Researcher: The target is a DUF302 domain-containing protein from Bacteroidota, possibly just one domain of it: METQYTVTHISVKLESGFAEFTRELEAALGRLDVPALTKAGHDAEATTLAIKAMQGEDGMTLFNIEDLGHLLSLNGPSRTAKRYFVGNYLRASQIISTDIRLGLYAPLRVLVYEAEDQTAYAEYDLPSSQFSMFGDELITKSGFGLDTKLKNIITLADEWAKLKN

The starting design is an 86-residue minibinder: SAEEAEEVAKKLKKVSKERAEKGVTSEDDDTKEWIIKQMIRLLQLLFEAGLLELFEDFIEEIPFEDDRDQAKRHYERYKKRAEENR

Co-folded model of the target and the binder:
Amino acid sequence: METQYTVTHISVKLESGFAEFTRELEAALGRLDVPALTKAGHDAEATTLAIKAMQGEDGMTLFNIEDLGHLLSLNGPSRTAKRYFVGNYLRASQIISTDIRLGLYAPLRVLVYEAEDQTAYAEYDLPSSQFSMFGDELITKSGFGLDTKLKNIITLADEWAKLKN
Amino acid sequence: SAEEAEEVAKKLKKVSKERAEKGVTSEDDDTKEWIIKQMIRLLQLLFEAGLLELFEDFIEEIPFEDDRDQAKRHYERYKKRAEENR
Repeated sequence: METQYTVTHISVKLESGFAEFTRELEAALGRLDVPALTKAGHDAEATTLAIKAMQGEDGMTLFNIEDLGHLLSLNGPSRTAKRYFVGNYLRASQIISTDIRLGLYAPLRVLVYEAEDQTAYAEYDLPSSQFSMFGDELITKSGFGLDTKLKNIITLADEWAKLKN
Repeated sequence: SAEEAEEVAKKLKKVSKERAEKGVTSEDDDTKEWIIKQMIRLLQLLFEAGLLELFEDFIEEIPFEDDRDQAKRHYERYKKRAEENR
């Protein structure tokens, strides 16, 4: 069975540079603490407390970073690009429990790169546009919430990166 | 200037009051983006005026709980950054 759907792609021209922006974005994101989750075991209250302790701005957590610039150097000049896997841990667990297929779309992917003119960009597919294809009201509503959280954390990181303090 | 900081704080409180009264139920990405920018601008204005601690008083005056919580996080981050960049 093949299904087609429309995805909205977002490209944000950053006002700050790549190095400054990625530093501030990484500072704003929470860090996944697997040992703490393992220690909590199957105790729901302990697991929730551990997740809340590791959350960043708006509950957004960093799951992984990939340095695409290094990868690209194998086939030409190195380029400045990082791919971020980010999301809200509690929300992800909720939507995946509703429909396991959401495990393909959570965590979210954000690409941050430097163009040839050294302008930095942050790009991603709008979560609501991906989540709405499953026809579930809870999942779609969760997608709209993530749209806002992702926009806010990118805006916040760009504004912090512009400060000279 | 301290006058600029007072004007920014007044506008932020007004917008936050409107959000608290309406019980914001739909997302307005432009309003949230504006709030983020103005809070960071206010922190910078107060810092440059040597009045950064007044941001604590501003936090307590913010009507909408979500906006107040965000302001607390911005304040703590700004203080940490200012100490590291000394």

Where do they meet?

Modeller: Binder helices 2 and 4 lie against a helical stretch of the target bearing K151, N152, T155, L156, E159 and W160, followed by L163 and N165 in a loop. Target E24 and E57 offer further negative charges. All structures and binding effects here are computed, with none measured in a laboratory.

Researcher: What comes of E27D with Y78M?

Modeller: Binder loop residue E27 grazes target T148, while Y78, on helix 4, packs against target W160 and L163 and hydrogen-bonds to N165. Predicted binding is improved, making this the current lead. D27 brushes target G145 and T148, M78 keeps only W160, and binder L43 now reaches that tryptophan too. Flexible methionine may let its neighbors settle around the ring, though either edit could be responsible.

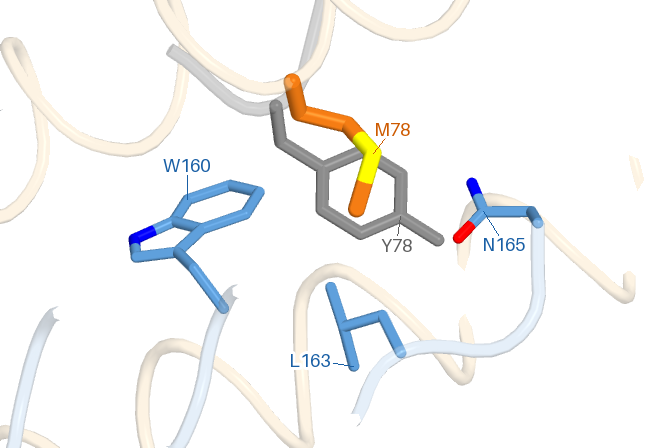
Y78M beside target W160, L163 and N165, with the old side chain gray, the new one orange and target residues blue. Dashes in these pictures mark polar contacts in a single prediction; the discussion ignores those that don't recur across predictions.

Researcher: And E33K, on helix 2?

Modeller: Binder E33 forms a salt bridge with target K151 and rests on T155. Predicted binding is sharply reduced. K33 keeps only T155, and the likely cost is replacing an attractive charge pair with two positive side chains.

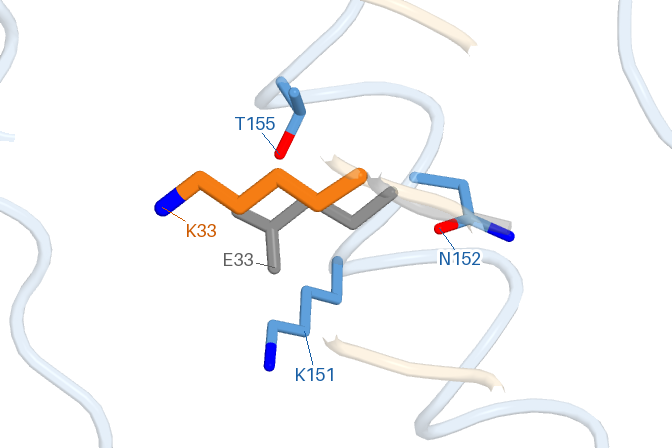
E33K with target K151, N152 and T155.

Researcher: What about D27P?

Modeller: Binder D27 only skims target G145 and T148. Predicted binding is essentially unchanged, so the current lead stays. Proline makes no lasting contact, suggesting those light touches matter little.

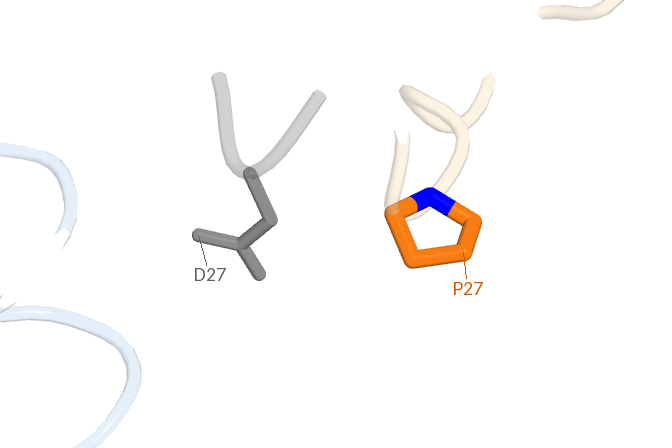
D27P, with the old binder laid onto the new pose and no target residue close enough to draw.

Researcher: Next door, D28T?

Modeller: Binder D28 has no stable contact with the target. The edit is computed to be favorable and joins the current lead. T28 makes no stable contact either. Binder E33 adds packing against target K151, while binder R77 loses its hydrogen bond to the backbone of target E24. An indirect effect through the loop is possible, but the contacts don't establish why.

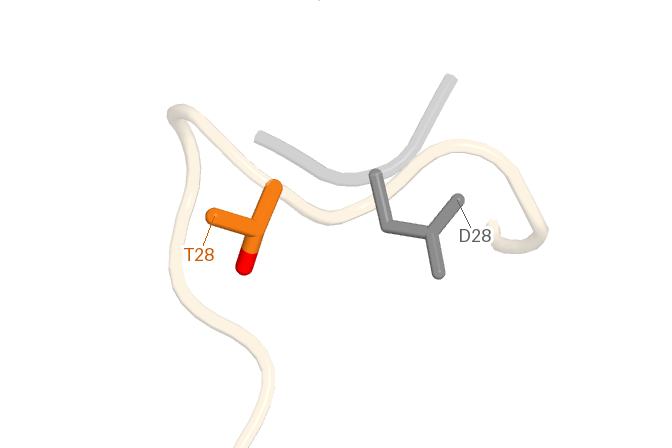
D28T, with no target residue close enough to draw.

Researcher: How do I40V and M78A fare together?

Modeller: Binder I40, on helix 2, lies against target E159, W160 and L163, and M78 against W160. Predicted binding is reduced. Both smaller residues keep their partners, but binder K32 loses a salt bridge to target D58, and E33 its packing on target K151. Shorter side chains may fill the hydrophobic patch less snugly, although the two effects can't be separated.

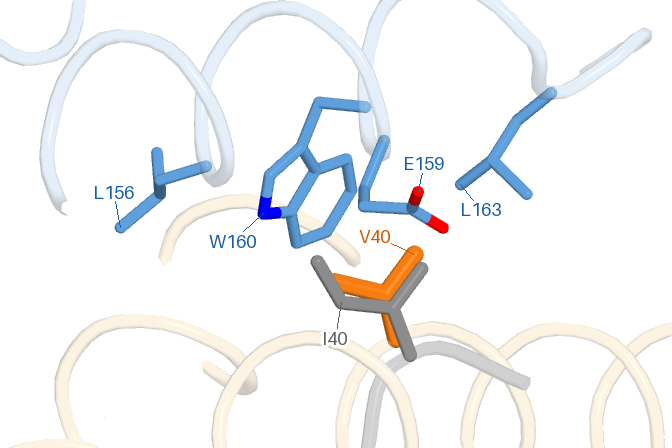
I40V with target L156, E159, W160 and L163.

Researcher: And F64N with A82V?

Modeller: Neither binder F64, in a loop, nor A82, on helix 4, steadily touches the target. Predicted binding stays about level, and the edits are not kept. The replacements also stay clear of the target, which probably explains it, although binder R77 regains its hydrogen bond to the backbone of target E24.

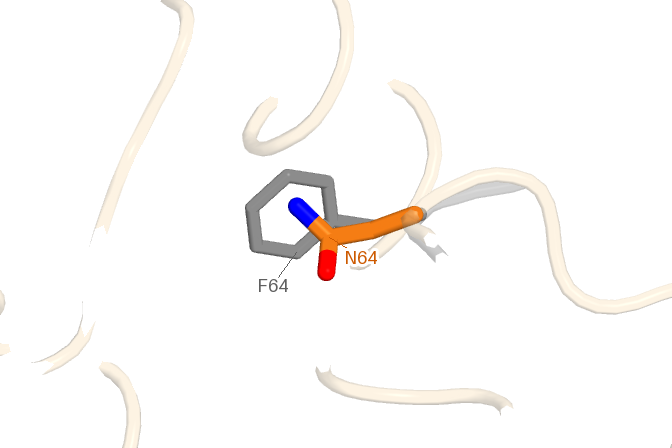
F64N, with no target residue near enough to show.

Researcher: What happens with R73N and M78F, both on helix 4?

Modeller: Binder R73 makes a salt bridge with target E57, and M78 sits on target W160. The pair is computed to be strongly unfavorable. N73 hardly reaches E57. F78 contacts target W160 and L163, but binder L43 loses its packing on W160 and binder H74 its hydrogen bond to it. The missing charge, crowding by the rigid ring, or both could be responsible.

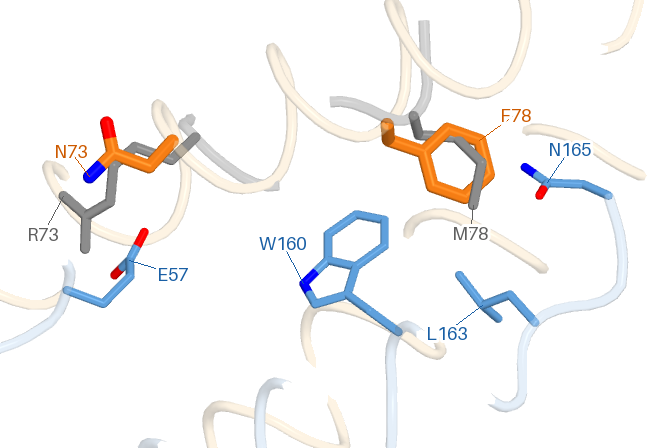
M78F and R73N with target E57, W160, L163 and N165.

Researcher: What of K37E with P63A?

Modeller: Binder K37, on helix 2, lies along target T155 and E159, while loop residue P63 has no steady partner. This variant's predicted binding is reduced. E37 keeps both contacts but brings a negative charge close to E159. Repulsion is a plausible cause, though A63, still away from the target, could alter the loop.

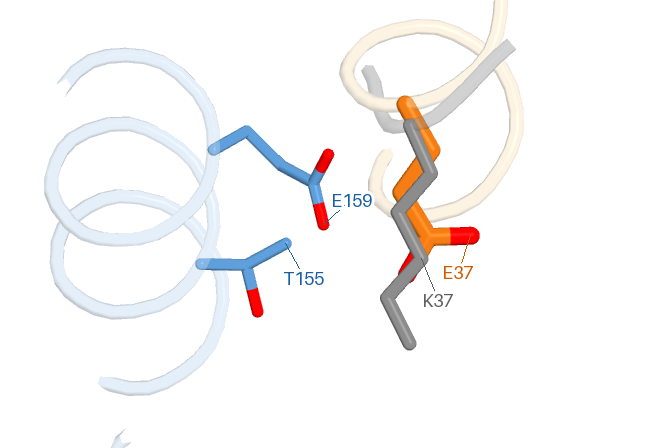
K37E with target T155 and E159.

Researcher: And I36L, on the same helix?

Modeller: Binder I36 packs against target N152 and L156. The swap is computed to be unfavorable. Leucine only grazes them, and binder H74 loses its hydrogen bond to target W160. The two residues are the same size, so isoleucine's branch near the backbone probably fits this spot better.

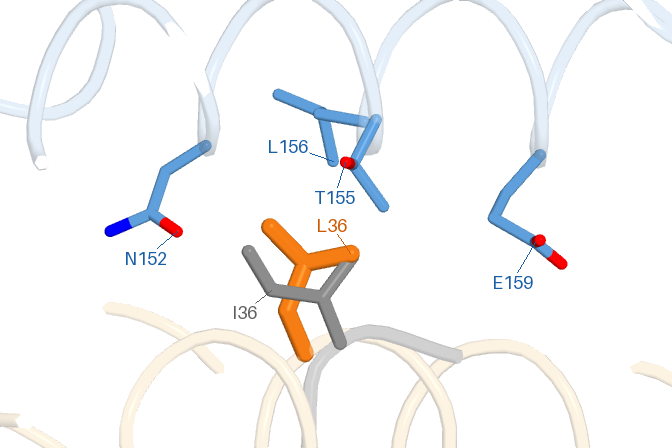
I36L with target N152, T155, L156 and E159.

Researcher: How about F47S with R73K?

Modeller: Binder F47, on helix 2, rests on target N165, and R73 pairs with target E57. Predicted binding is about unchanged, leaving the current lead in place. S47 loses its contact, and binder L43, H74 and R81 lose interactions with target W160, L156 and E24, respectively. K73 preserves the salt bridge, however, suggesting either positive residue can serve there.

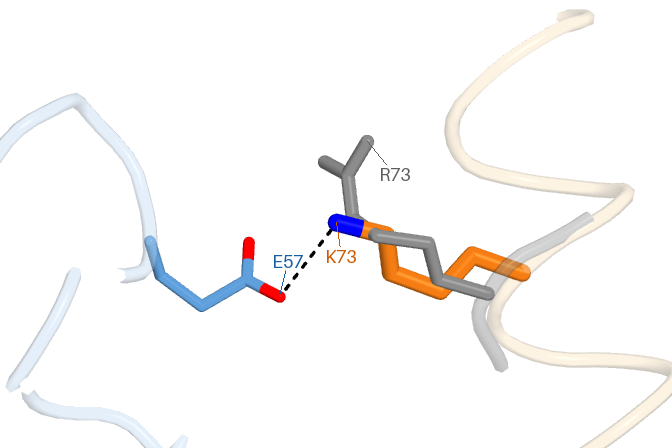
R73K with target E57.

Researcher: What does I40A do?

Modeller: Binder I40 covers target E159, W160 and L163. Predicted binding is greatly reduced. Alanine loses W160 and scarcely meets the other two, probably leaving a hollow in the interface. Binder K32's salt bridge to target D58 and E33's hydrogen bond to target T155 also go, and new contacts, including a salt bridge from binder D27 to target K149, don't compensate.

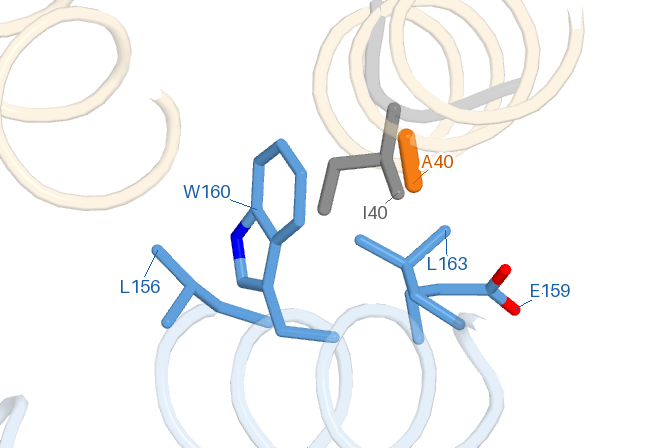
I40A with target L156, E159, W160 and L163.

Researcher: And K32Y, on helix 2?

Modeller: Binder K32 bridges to target D58 and packs on N152. Tyrosine is computed to be unfavorable. It keeps N152 but cannot form the salt bridge, and binder H74 loses its packing on target L156 and hydrogen bond to W160. The lost charge or the ring's bulk may explain the result.

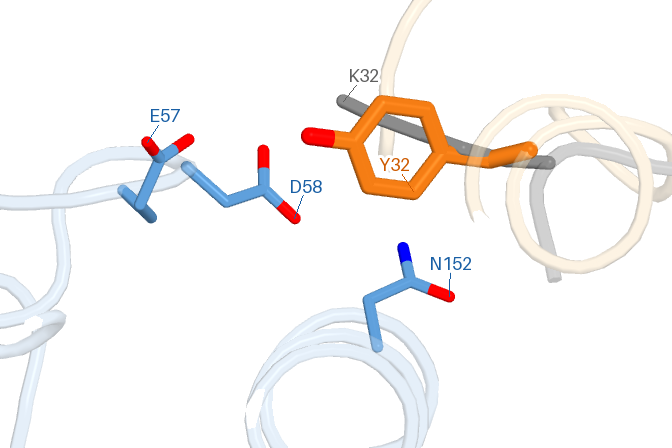
K32Y with target E57, D58 and N152.

Researcher: What about E33T with I40F?

Modeller: Binder E33 has a salt bridge to target K151 and a hydrogen bond to T155, while I40 sits on target E159, W160 and L163. Predicted binding is reduced by a wide margin. T33 keeps the packing but neither polar interaction. F40 additionally reaches target L156, yet binder L43 and M78 come off W160. The ring may crowd them out, though its effect is entangled with the lost charge.

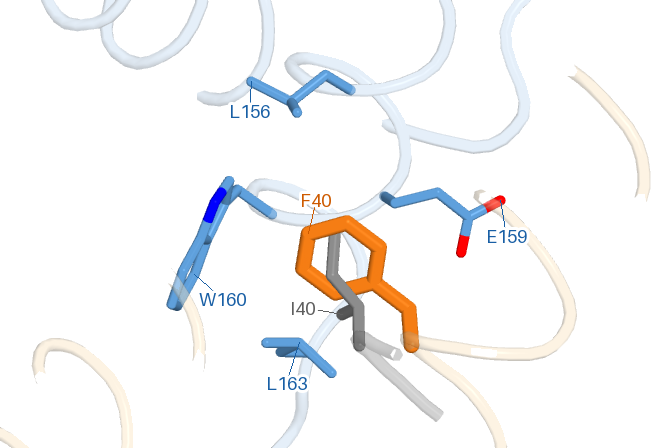
I40F with target L156, E159, W160 and L163.

Researcher: And F47Y with H74N?

Modeller: Binder F47 touches target N165. H74, on helix 4, packs against target L156 and W160 and hydrogen-bonds to the latter. Here predicted binding is improved, and both edits enter the current lead. Y47 stays on N165, N74 keeps only packing on W160, and binder Q70 gains a hydrogen bond to target E57. Smaller asparagine may let helix 4 settle differently, but neither edit can take sole credit. Binder K32's bridge to target D58 and R81's bond to the W160 backbone disappear, so these seem dispensable, like the histidine's hydrogen bond.

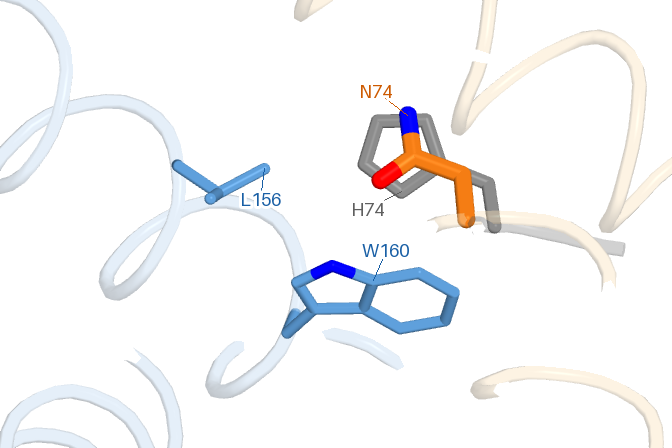
H74N with target L156 and W160.

Researcher: How does E33K behave alongside Q44N?

Modeller: Binder E33 still bonds to target K151 and T155, and Q44, on helix 2, lies against target L163. The combination is computed to be unfavorable. N44 retains L163, whereas K33 only packs on T155, where binder I36 takes over from K37. The charge reversal is the likelier cause.

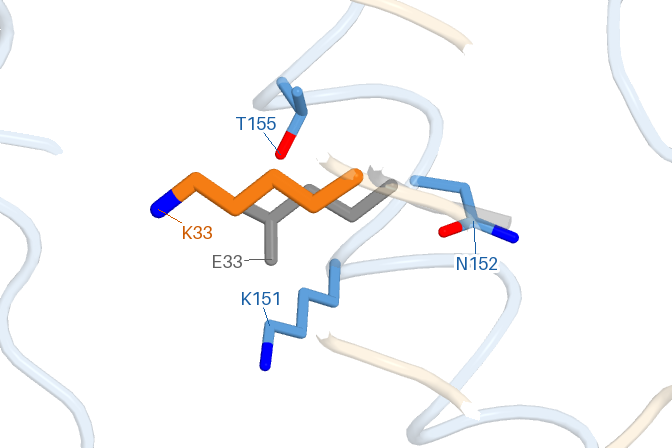
E33K, from the variant with Q44N, beside target K151, N152 and T155.

Researcher: And E33K alone in the current lead?

Modeller: It replaces the same glutamate, the partner of target K151 and T155. Predicted binding is again reduced, though less steeply than in the earlier background. K33 loses the salt bridge and hydrogen bond, and the same shift occurs around T155. The reversal is thus enough to lower predicted binding without Q44N.

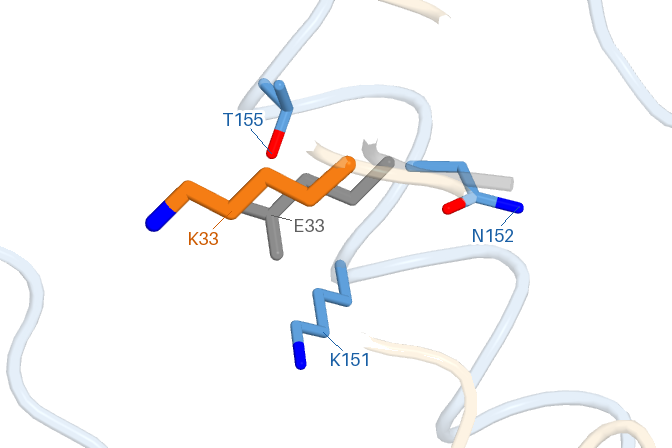
E33K alone, with target K151, N152 and T155.

Researcher: Which design comes out best overall?

Modeller: The one carrying E27D, D28T, F47Y, H74N and Y78M. Its predicted binding is greatly improved over the start, and its interface is modelled with confidence: SAEEAEEVAKKLKKVSKERAEKGVTSDTDDTKEWIIKQMIRLLQLLYEAGLLELFEDFIEEIPFEDDRDQAKRNYERMKKRAEENR

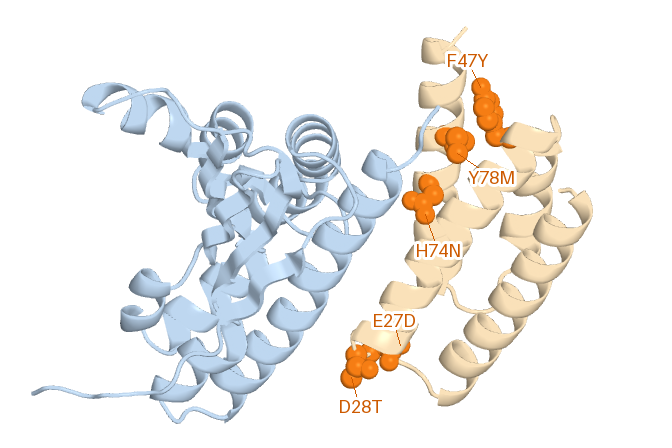
The final complex, with the target pale blue, the binder pale orange and side chains that differ from the start as orange spheres.

Researcher: So what does this target want from a binder?

Modeller: The predictions favor well-fitted hydrophobic packing ringed by complementary charges. Isoleucine suits binder position 40, over target W160 and L163, and position 36, against target N152 and L156. Binder N74 and M78 also meet W160, with Y47 on target N165, though each arrived alongside another edit.

Around that center, they favor binder E33 facing target K151 and T155, lysine at 32 and 37, and arginine or lysine at 73 for target E57. Binder R77 and R81, never varied, pair with target E24 while packing on W160. Threonine is preferred to aspartate at binder position 28, for unclear reasons.

The predictions argue most clearly against lysine at binder position 33, alanine at 40, leucine at 36 and tyrosine at 32. Paired edits also caution against glutamate at 37, losing the charge at 73, and phenylalanine at 40 or 78.